Designing a minibinder for an Xcc1710-like domain

The target is an Xcc1710-like domain-containing protein from Pseudomonadota, and the sequence here may be just one domain of it. Its binding site combines a proline-rich loop, a largely hydrophobic helix face and nearby charged residues.

Target sequence: MRAKRRPVNVDRRTFVKIHLDTGDGRRLIRGYDPGRLRIDDLVYEHSVILMPDEVVPDWRPRHFGELDATSLAELAAGSPEIILLGTGGVLRFPPPAWLAPFMQARIGVECMDTAAACRTYNLLMSEGRRVAAGLLLADPPP

Starting binder, 72 residues: QEDPSAYPAFYRIYEYFRRQGDPEEAFERALRLYERLERAGPEDKERILALLRTFGQRDPRRFVEEVEAILA

The two are predicted to dock like this:
Amino acid sequence: MRAKRRPVNVDRRTFVKIHLDTGDGRRLIRGYDPGRLRIDDLVYEHSVILMPDEVVPDWRPRHFGELDATSLAELAAGSPEIILLGTGGVLRFPPPAWLAPFMQARIGVECMDTAAACRTYNLLMSEGRRVAAGLLLADPPP
Amino acid sequence: QEDPSAYPAFYRIYEYFRRQGDPEEAFERALRLYERLERAGPEDKERILALLRTFGQRDPRRFVEEVEAILA
Repeated sequence: MRAKRRPVNVDRRTFVKIHLDTGDGRRLIRGYDPGRLRIDDLVYEHSVILMPDEVVPDWRPRHFGELDATSLAELAAGSPEIILLGTGGVLRFPPPAWLAPFMQARIGVECMDTAAACRTYNLLMSEGRRVAAGLLLADPPP
Repeated sequence: QEDPSAYPAFYRIYEYFRRQGDPEEAFERALRLYERLERAGPEDKERILALLRTFGQRDPRRFVEEVEAILA
């Protein structure tokens, strides 16, 4: 199904508590393990887009090998000032040509492994920045 | 056809310029230098790719300075 998926609540004992709520109502990534992402009280098991104003739980590429220019360009929705690409377990780089639409829109792009992207997302959100993140939770098969 | 092993060179160059200005200008500057790298002779390309391995991916400023020196 390509419509939005809703995450499931898991038992509270499976959450790794990351203490901070910003107090301004903005969403926070509470924990990350390979294949699992905790945003506020919800767990996602598929790649997501975090837009400035919503979570899109059904971002098509399951890992970096399925990423293409079209799916990357979706991160610009909602007019962020900066895009983070979480590339999975290790840092990976898309072809430079795929960045051209973001540059025309004056949107910054940073690539990092997904754990780093989660931490950077929370930091930028706490600073009040309009940030989008595409988070790949799995790695390409060997 | 592009060589994916050279993509990190573009991103290191882009990181350097991005910290100095607006993203569109940084992208254009990075792309111009990257295109010179792509057209460089094989000895210069190999030296630049070796610099990526030597610095890891942590020092974009030093990488860009060395690349510009090689391609000058």

At the start, the binder's first helix lays Y7, P8, F10 and Y11 along target F93 to P96. Binder Y14 and the second helix's E24 and F27 gather around target M103. Salt bridges join binder R18 to target E110, and binder D22 and E24 to target R106.

All structures and binding outcomes here are computed, not measured. Each trial makes replacements in the working design, the best binder so far. Residues belong to the binder unless marked as the target's.

1. Problem: Predict the consequence of F10D+R12I+E24Q+Q57E for target engagement. Solution: Probably much weaker engagement, with no reliable bound structure. F10D puts a charge where a ring covers target P96, and E24Q removes the charge that pairs with target R106. Either could be costly. R12 and Q57 have no lasting target contacts, but the four effects cannot be separated.

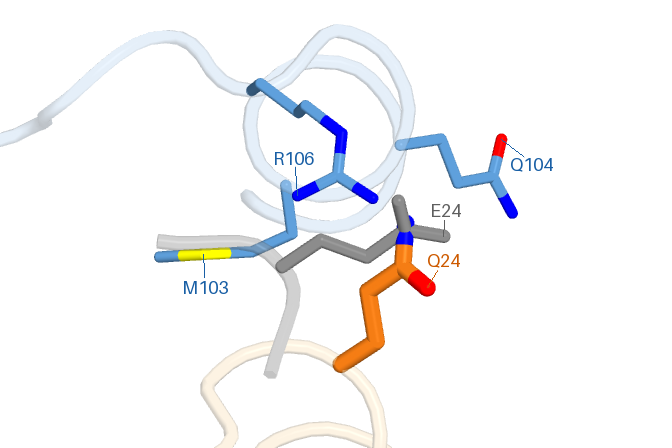
E24Q beside target M103, Q104 and R106, with the old side chain gray, the new one orange and target residues blue. The close-ups each come from a single predicted structure, whose polar contacts are dashed; the text follows the consensus of the predictions, so the two can differ.

2. Problem: If you try Y7M in the binder, what outcome for binding do you anticipate? Solution: A predicted decline. The tyrosine lies along target F93, P94, P95 and P96, whereas the methionine variant cannot be placed with confidence. Aromatic rings stack well against prolines, and a flexible chain may be a poor substitute for that flat surface.

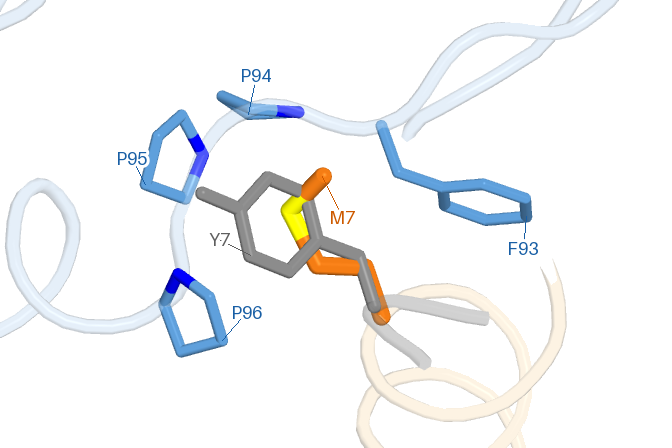
Y7M beside target F93, P94, P95 and P96.

3. Problem: Does Y7R+Y11F weaken binding? Solution: Yes, it is predicted to. R7 gains a hydrogen bond to the backbone of target F93 but no longer covers target P96. F11 keeps the tyrosine's packing but, lacking a hydroxyl, loses the hydrogen bond to the backbone of target P94. The new bond apparently does not repay the combined losses.

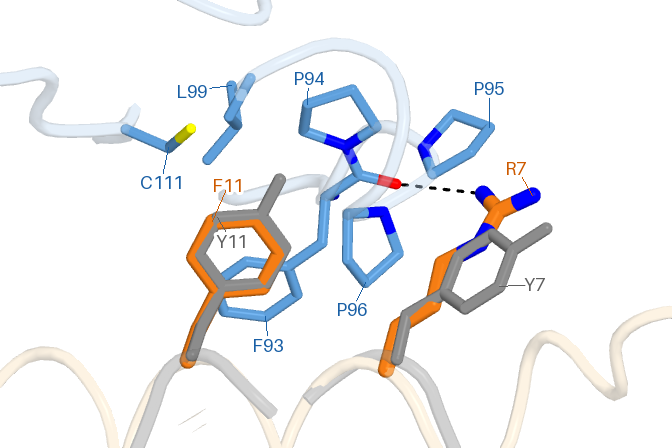
Y7R+Y11F with target F93 to P96, L99 and C111.

4. Problem: What is the expected affinity change for the Y7Q variant? Solution: An expected decrease. No convincing complex emerges once glutamine replaces the ring lying on the target loop. Since polar glutamine and nonpolar methionine both fall short, shape may matter more than polarity here.

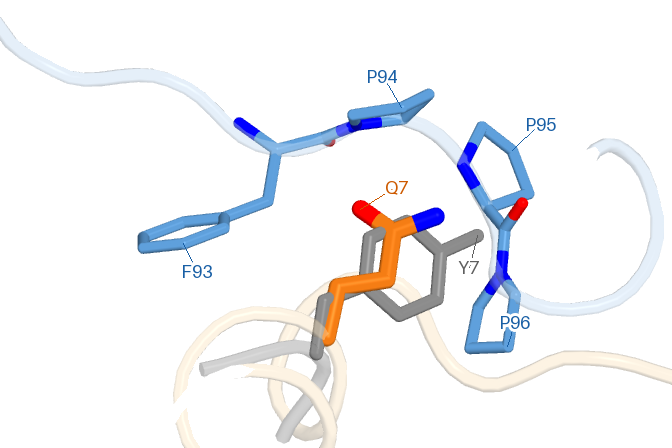
Y7Q beside target F93 to P96.

5. Problem: Predict the consequence of Y7M+Y11W for target engagement. Solution: Probably much weaker engagement, and the binder's placement is uncertain. The drop exceeds that of Y7M alone, suggesting a further cost from tryptophan. It may be too bulky for the space Y11 occupies by target F93 and L99, and it lacks the hydroxyl to bond with target P94.

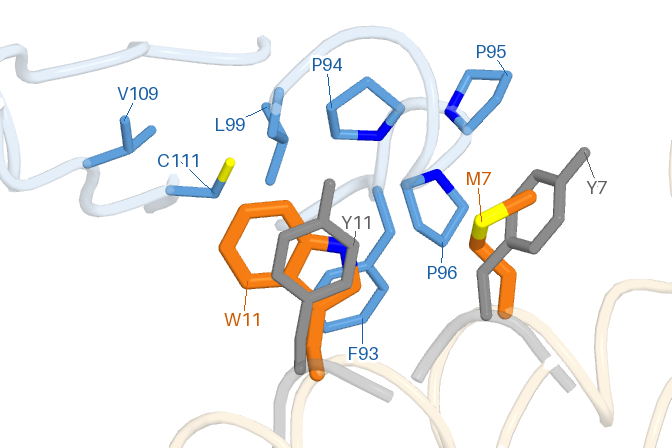
Y7M+Y11W with target F93 to P96, L99, V109 and C111.

6. Problem: If you try Y14E+R18F, what outcome for binding do you anticipate? Solution: A steep predicted decline, with no dependable binding arrangement. The pair removes both the ring against target M103 and the salt bridge to target E110. The new glutamate might also repel target E110, though neither replacement is tested alone.

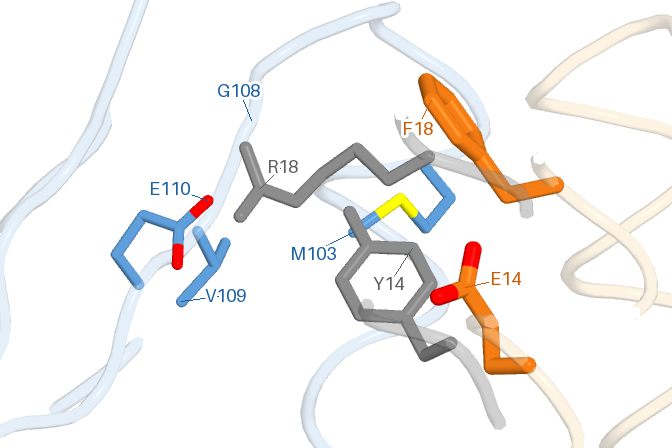
Y14E+R18F near target M103, G108, V109 and E110.

7. Problem: Does F27L weaken binding? Solution: Yes, and the predicted loss is large. F27 rests on target L99, A100 and M103, while the leucine variant finds no well-defined position. Leucine is also hydrophobic, so this helix face seems to need the reach and breadth of a large ring.

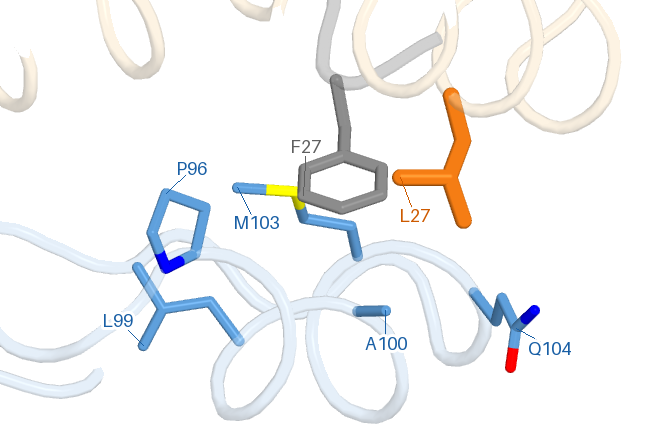
F27L with target P96, L99, A100, M103 and Q104.

8. Problem: What is the expected affinity change for P8M+Y14L+E24Q+F27Q? Solution: A large expected decrease, without a trustworthy model of the complex. All three residues around target M103 change, as does P8 against target F93. Losing the F27 ring is a plausible cause, given trial 7, but the other replacements may contribute.

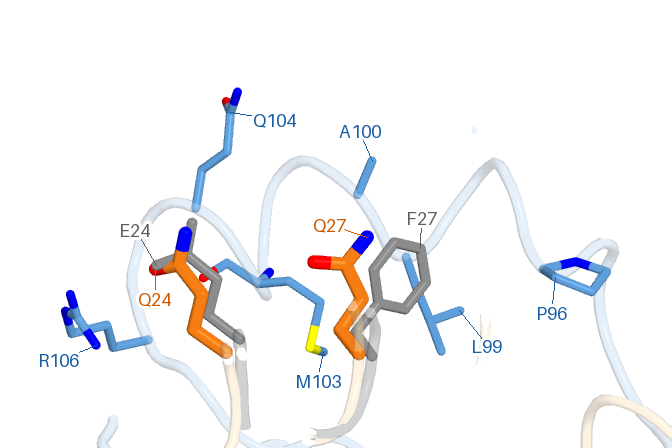
F27Q+E24Q near target P96, L99, A100, M103 and R106, with the variant superimposed on the earlier design's pose.

9. Problem: Predict the consequence of F27Y for target engagement. Solution: Probably much stronger engagement. Tyrosine preserves the contacts with target L99, A100 and M103 and adds a hydrogen bond to the backbone of target P96. P23 also comes to rest against target R106. The hydroxyl likely helps by satisfying a backbone carbonyl at no cost in packing. This becomes the working design.

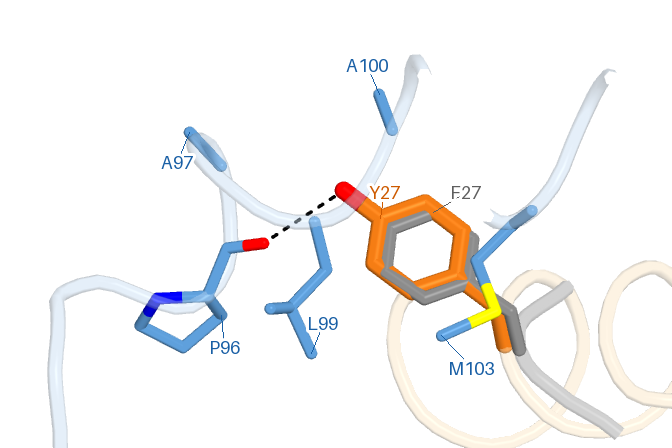
F27Y with target P96, A97, L99, A100 and M103.

10. Problem: If you try Y7S+Y14F+E24L+Y27H, what outcome for binding do you anticipate? Solution: A sharp predicted decline. S7 lets go of the target loop, L24 cannot form the salt bridge to target R106, and H27 loses the hydrogen bond to target P96. The binder shifts, moving F14 from target M103 to target P96 and L99 and pulling P23 away. No single loss can be assigned the blame.

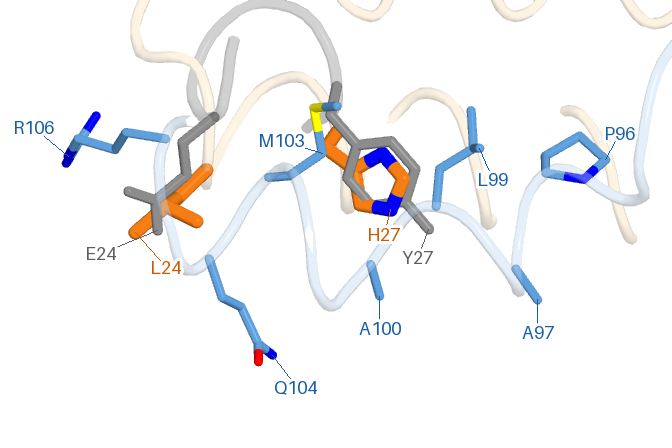
Y27H+E24L with target P96, L99, A100, M103, Q104 and R106.

11. Problem: Does Y11I+R18I weaken binding? Solution: Yes, severely in the prediction, leaving no clear bound arrangement. In the working design, Y11 touches target F93, P94, L99 and C111 and bonds to the loop's backbone, while R18 only grazes target G108. The likelier cause is therefore Y11I, whose short, branched side chain offers neither ring nor hydroxyl.

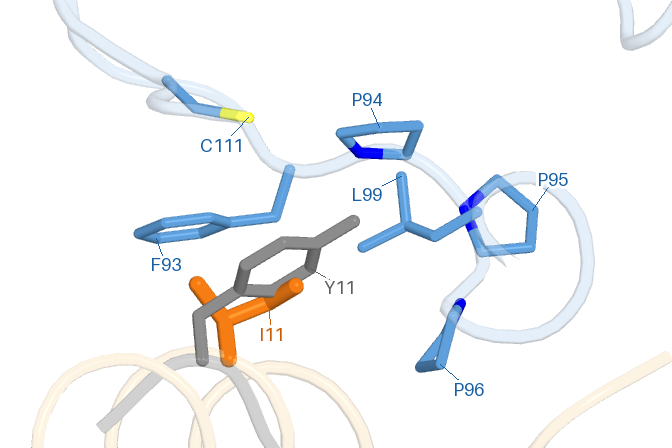
Y11I near target F93 to P96, L99 and C111, with the variant superimposed on the earlier design's pose.

12. Problem: What is the expected affinity change for P8E+E24V? Solution: An expected increase. E8 still touches target F93, and V24 trades the salt bridge for packing against target R106 while staying on target M103. Elsewhere, F10 reaches target L99 and Y14 gains a hydrogen bond to the backbone of target V109. A closer overall fit may explain the gain, which belongs to the pair. Both join the working design.

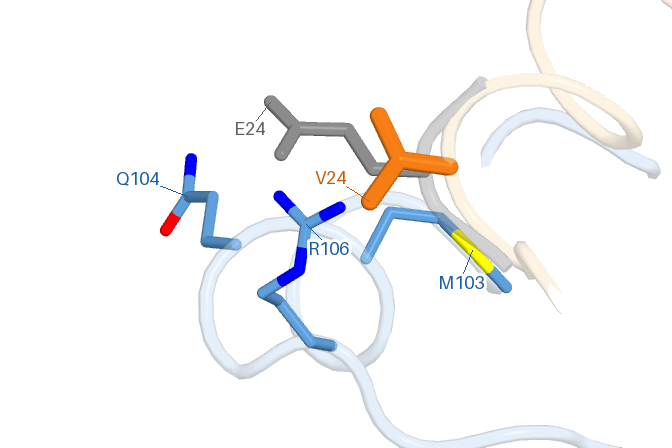
E24V beside target M103, Q104 and R106.

13. Problem: Predict the consequence of P4E for target engagement. Solution: Probably no real change in engagement. Neither proline nor glutamate makes a persistent target contact from this position early in the first helix, which fits the neutral result. The working design keeps P4.

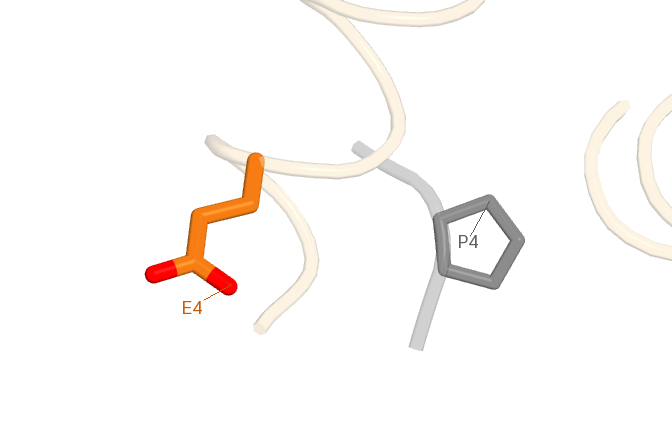
P4E, with the old binder superimposed on the new pose and no target residue near enough to draw.

14. Problem: If you try P23E, what outcome for binding do you anticipate? Solution: A predicted decline. P23, early in the second helix, lies against target R106 and G108, whereas glutamate touches target M103 and forms a salt bridge with target R106. The binder moves, gaining contacts through its first two residues, but Y7 leaves target P94 and P95, and E8 leaves target F93. The disturbed loop packing may outweigh the gains.

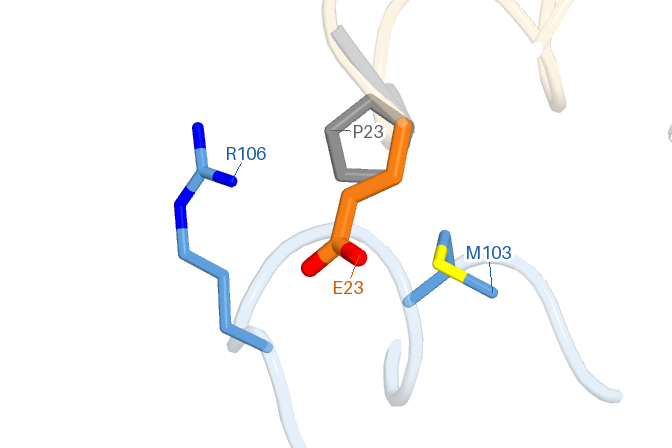
P23E near target M103 and R106, with the old binder superimposed on the new pose.

15. Problem: Does Q1S+Y7H+E15N+P23E weaken binding? Solution: No, it is predicted to strengthen it. H7 keeps a ring along target F93 to P96 and adds a hydrogen bond to the backbone of target F93. E15N removes a negative charge near target E110, leaving a light touch on target V109, and position 1 stays free. E23 now rests on target G108, without the salt bridge of trial 14. The new bond and reduced repulsion are plausible contributors, though neither is isolated. All four enter the working design.

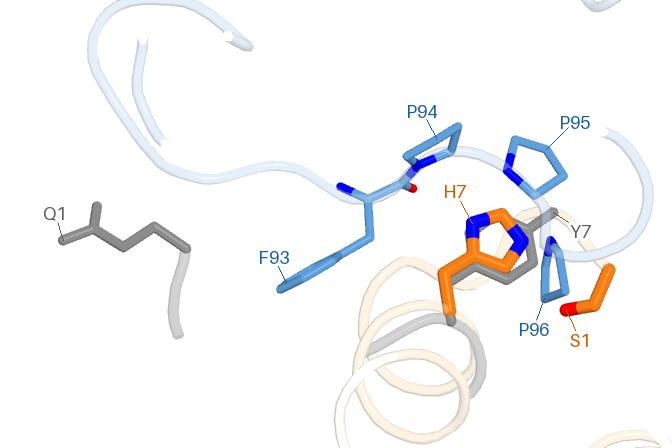
Y7H+Q1S with target F93 to P96.

16. Problem: What is the expected affinity change for H7Y+D22F+V24R+Y27V? Solution: A large expected decrease. Positions 7 and 27 lose their hydrogen bonds to the target backbone, as does Y14, and V27 reaches only target M103. F22 and R24 both disengage, plausibly because removing an acid and adding a base suits target R106 poorly. New packing by F10 and R18 appears not to compensate.

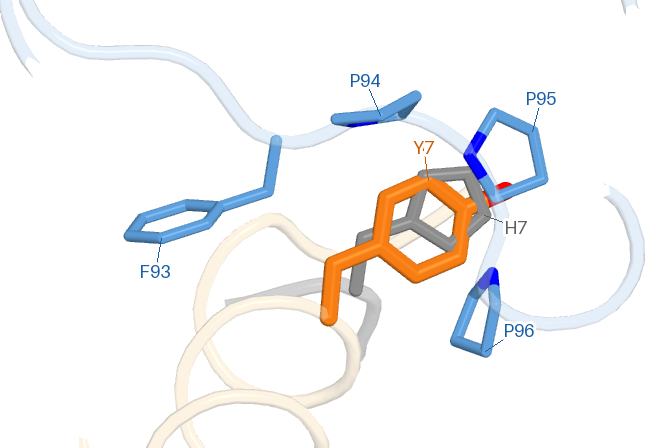
H7Y beside target F93 to P96.

17. Problem: Predict the consequence of F10Y+R12H+D22N+Y34W for target engagement. Solution: Probably much weaker engagement. Positions 10 and 34 still cover target P96, but Y10 misses target L99, and H12 gives up faint contacts with target L91 and F93. Neutral N22 loses the salt bridge to target R106, while Y14 parts from target M103 and V109. Several of these losses may add up.

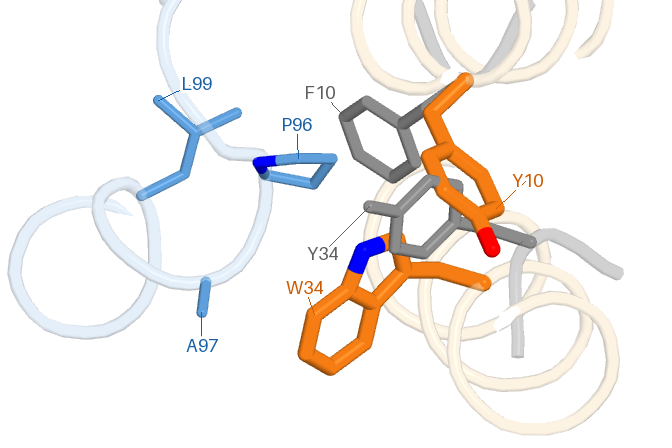
F10Y+Y34W with target P96, A97 and L99.

18. Problem: If you try Y11D+R18P, what outcome for binding do you anticipate? Solution: A steep predicted decline, with no credible bound structure. Aspartate puts a charge where the Y11 ring meets target F93, P94, L99 and C111. Proline removes the salt bridge to target E110 and may distort the first helix. Either could be damaging.

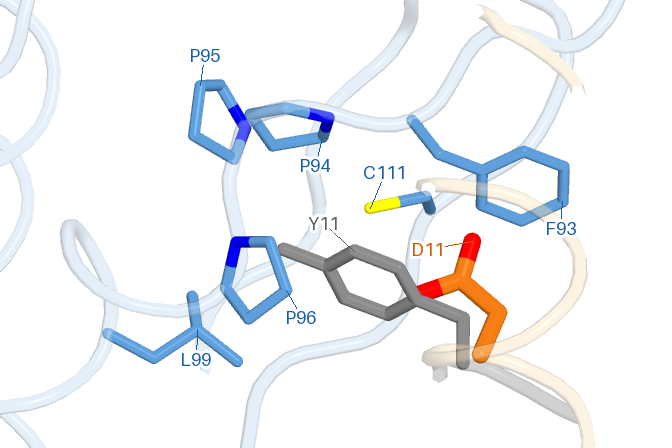
Y11D near target F93 to P96, L99 and C111, with the variant superimposed on the earlier design's pose.

The best design comes from trial 15 and carries Q1S+Y7H+P8E+E15N+P23E+E24V+F27Y. It is predicted to bind far better than the start, with a confidently modelled interface.

Final sequence: SEDPSAHEAFYRIYNYFRRQGDEVEAYERALRLYERLERAGPEDKERILALLRTFGQRDPRRFVEEVEAILA

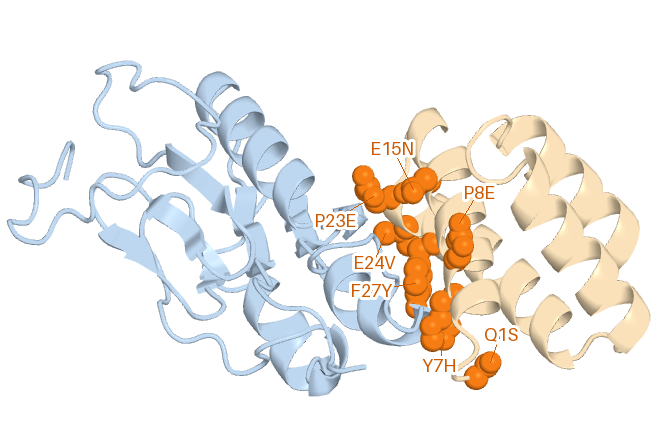
The final complex, with the target pale blue, the binder pale orange and side chains that differ from the start as orange spheres.

Against this target, the predictions favor rings that both pack on its surface and hydrogen-bond to its backbone. H7 bonds to target F93, Y11 to target P94, Y14 to target V109 and Y27 to target P96, with Y27 the only gain traced to a single replacement. F10 and Y34 add aromatic cover over target P96. Around this core, the favored design pairs acidic D22 with target R106 and basic R18 with target E110, keeps position 15 neutral and uses a compact hydrophobic side chain at 24, though these preferences rest on combined replacements.

The predictions disfavor giving up the ring at 7 or shrinking it at 27, and every combination that replaces F10, Y11, Y14, R18 or D22 fares worse. They also argue against gaining a salt bridge or hydrogen bond at the expense of packing along the target's proline-rich loop.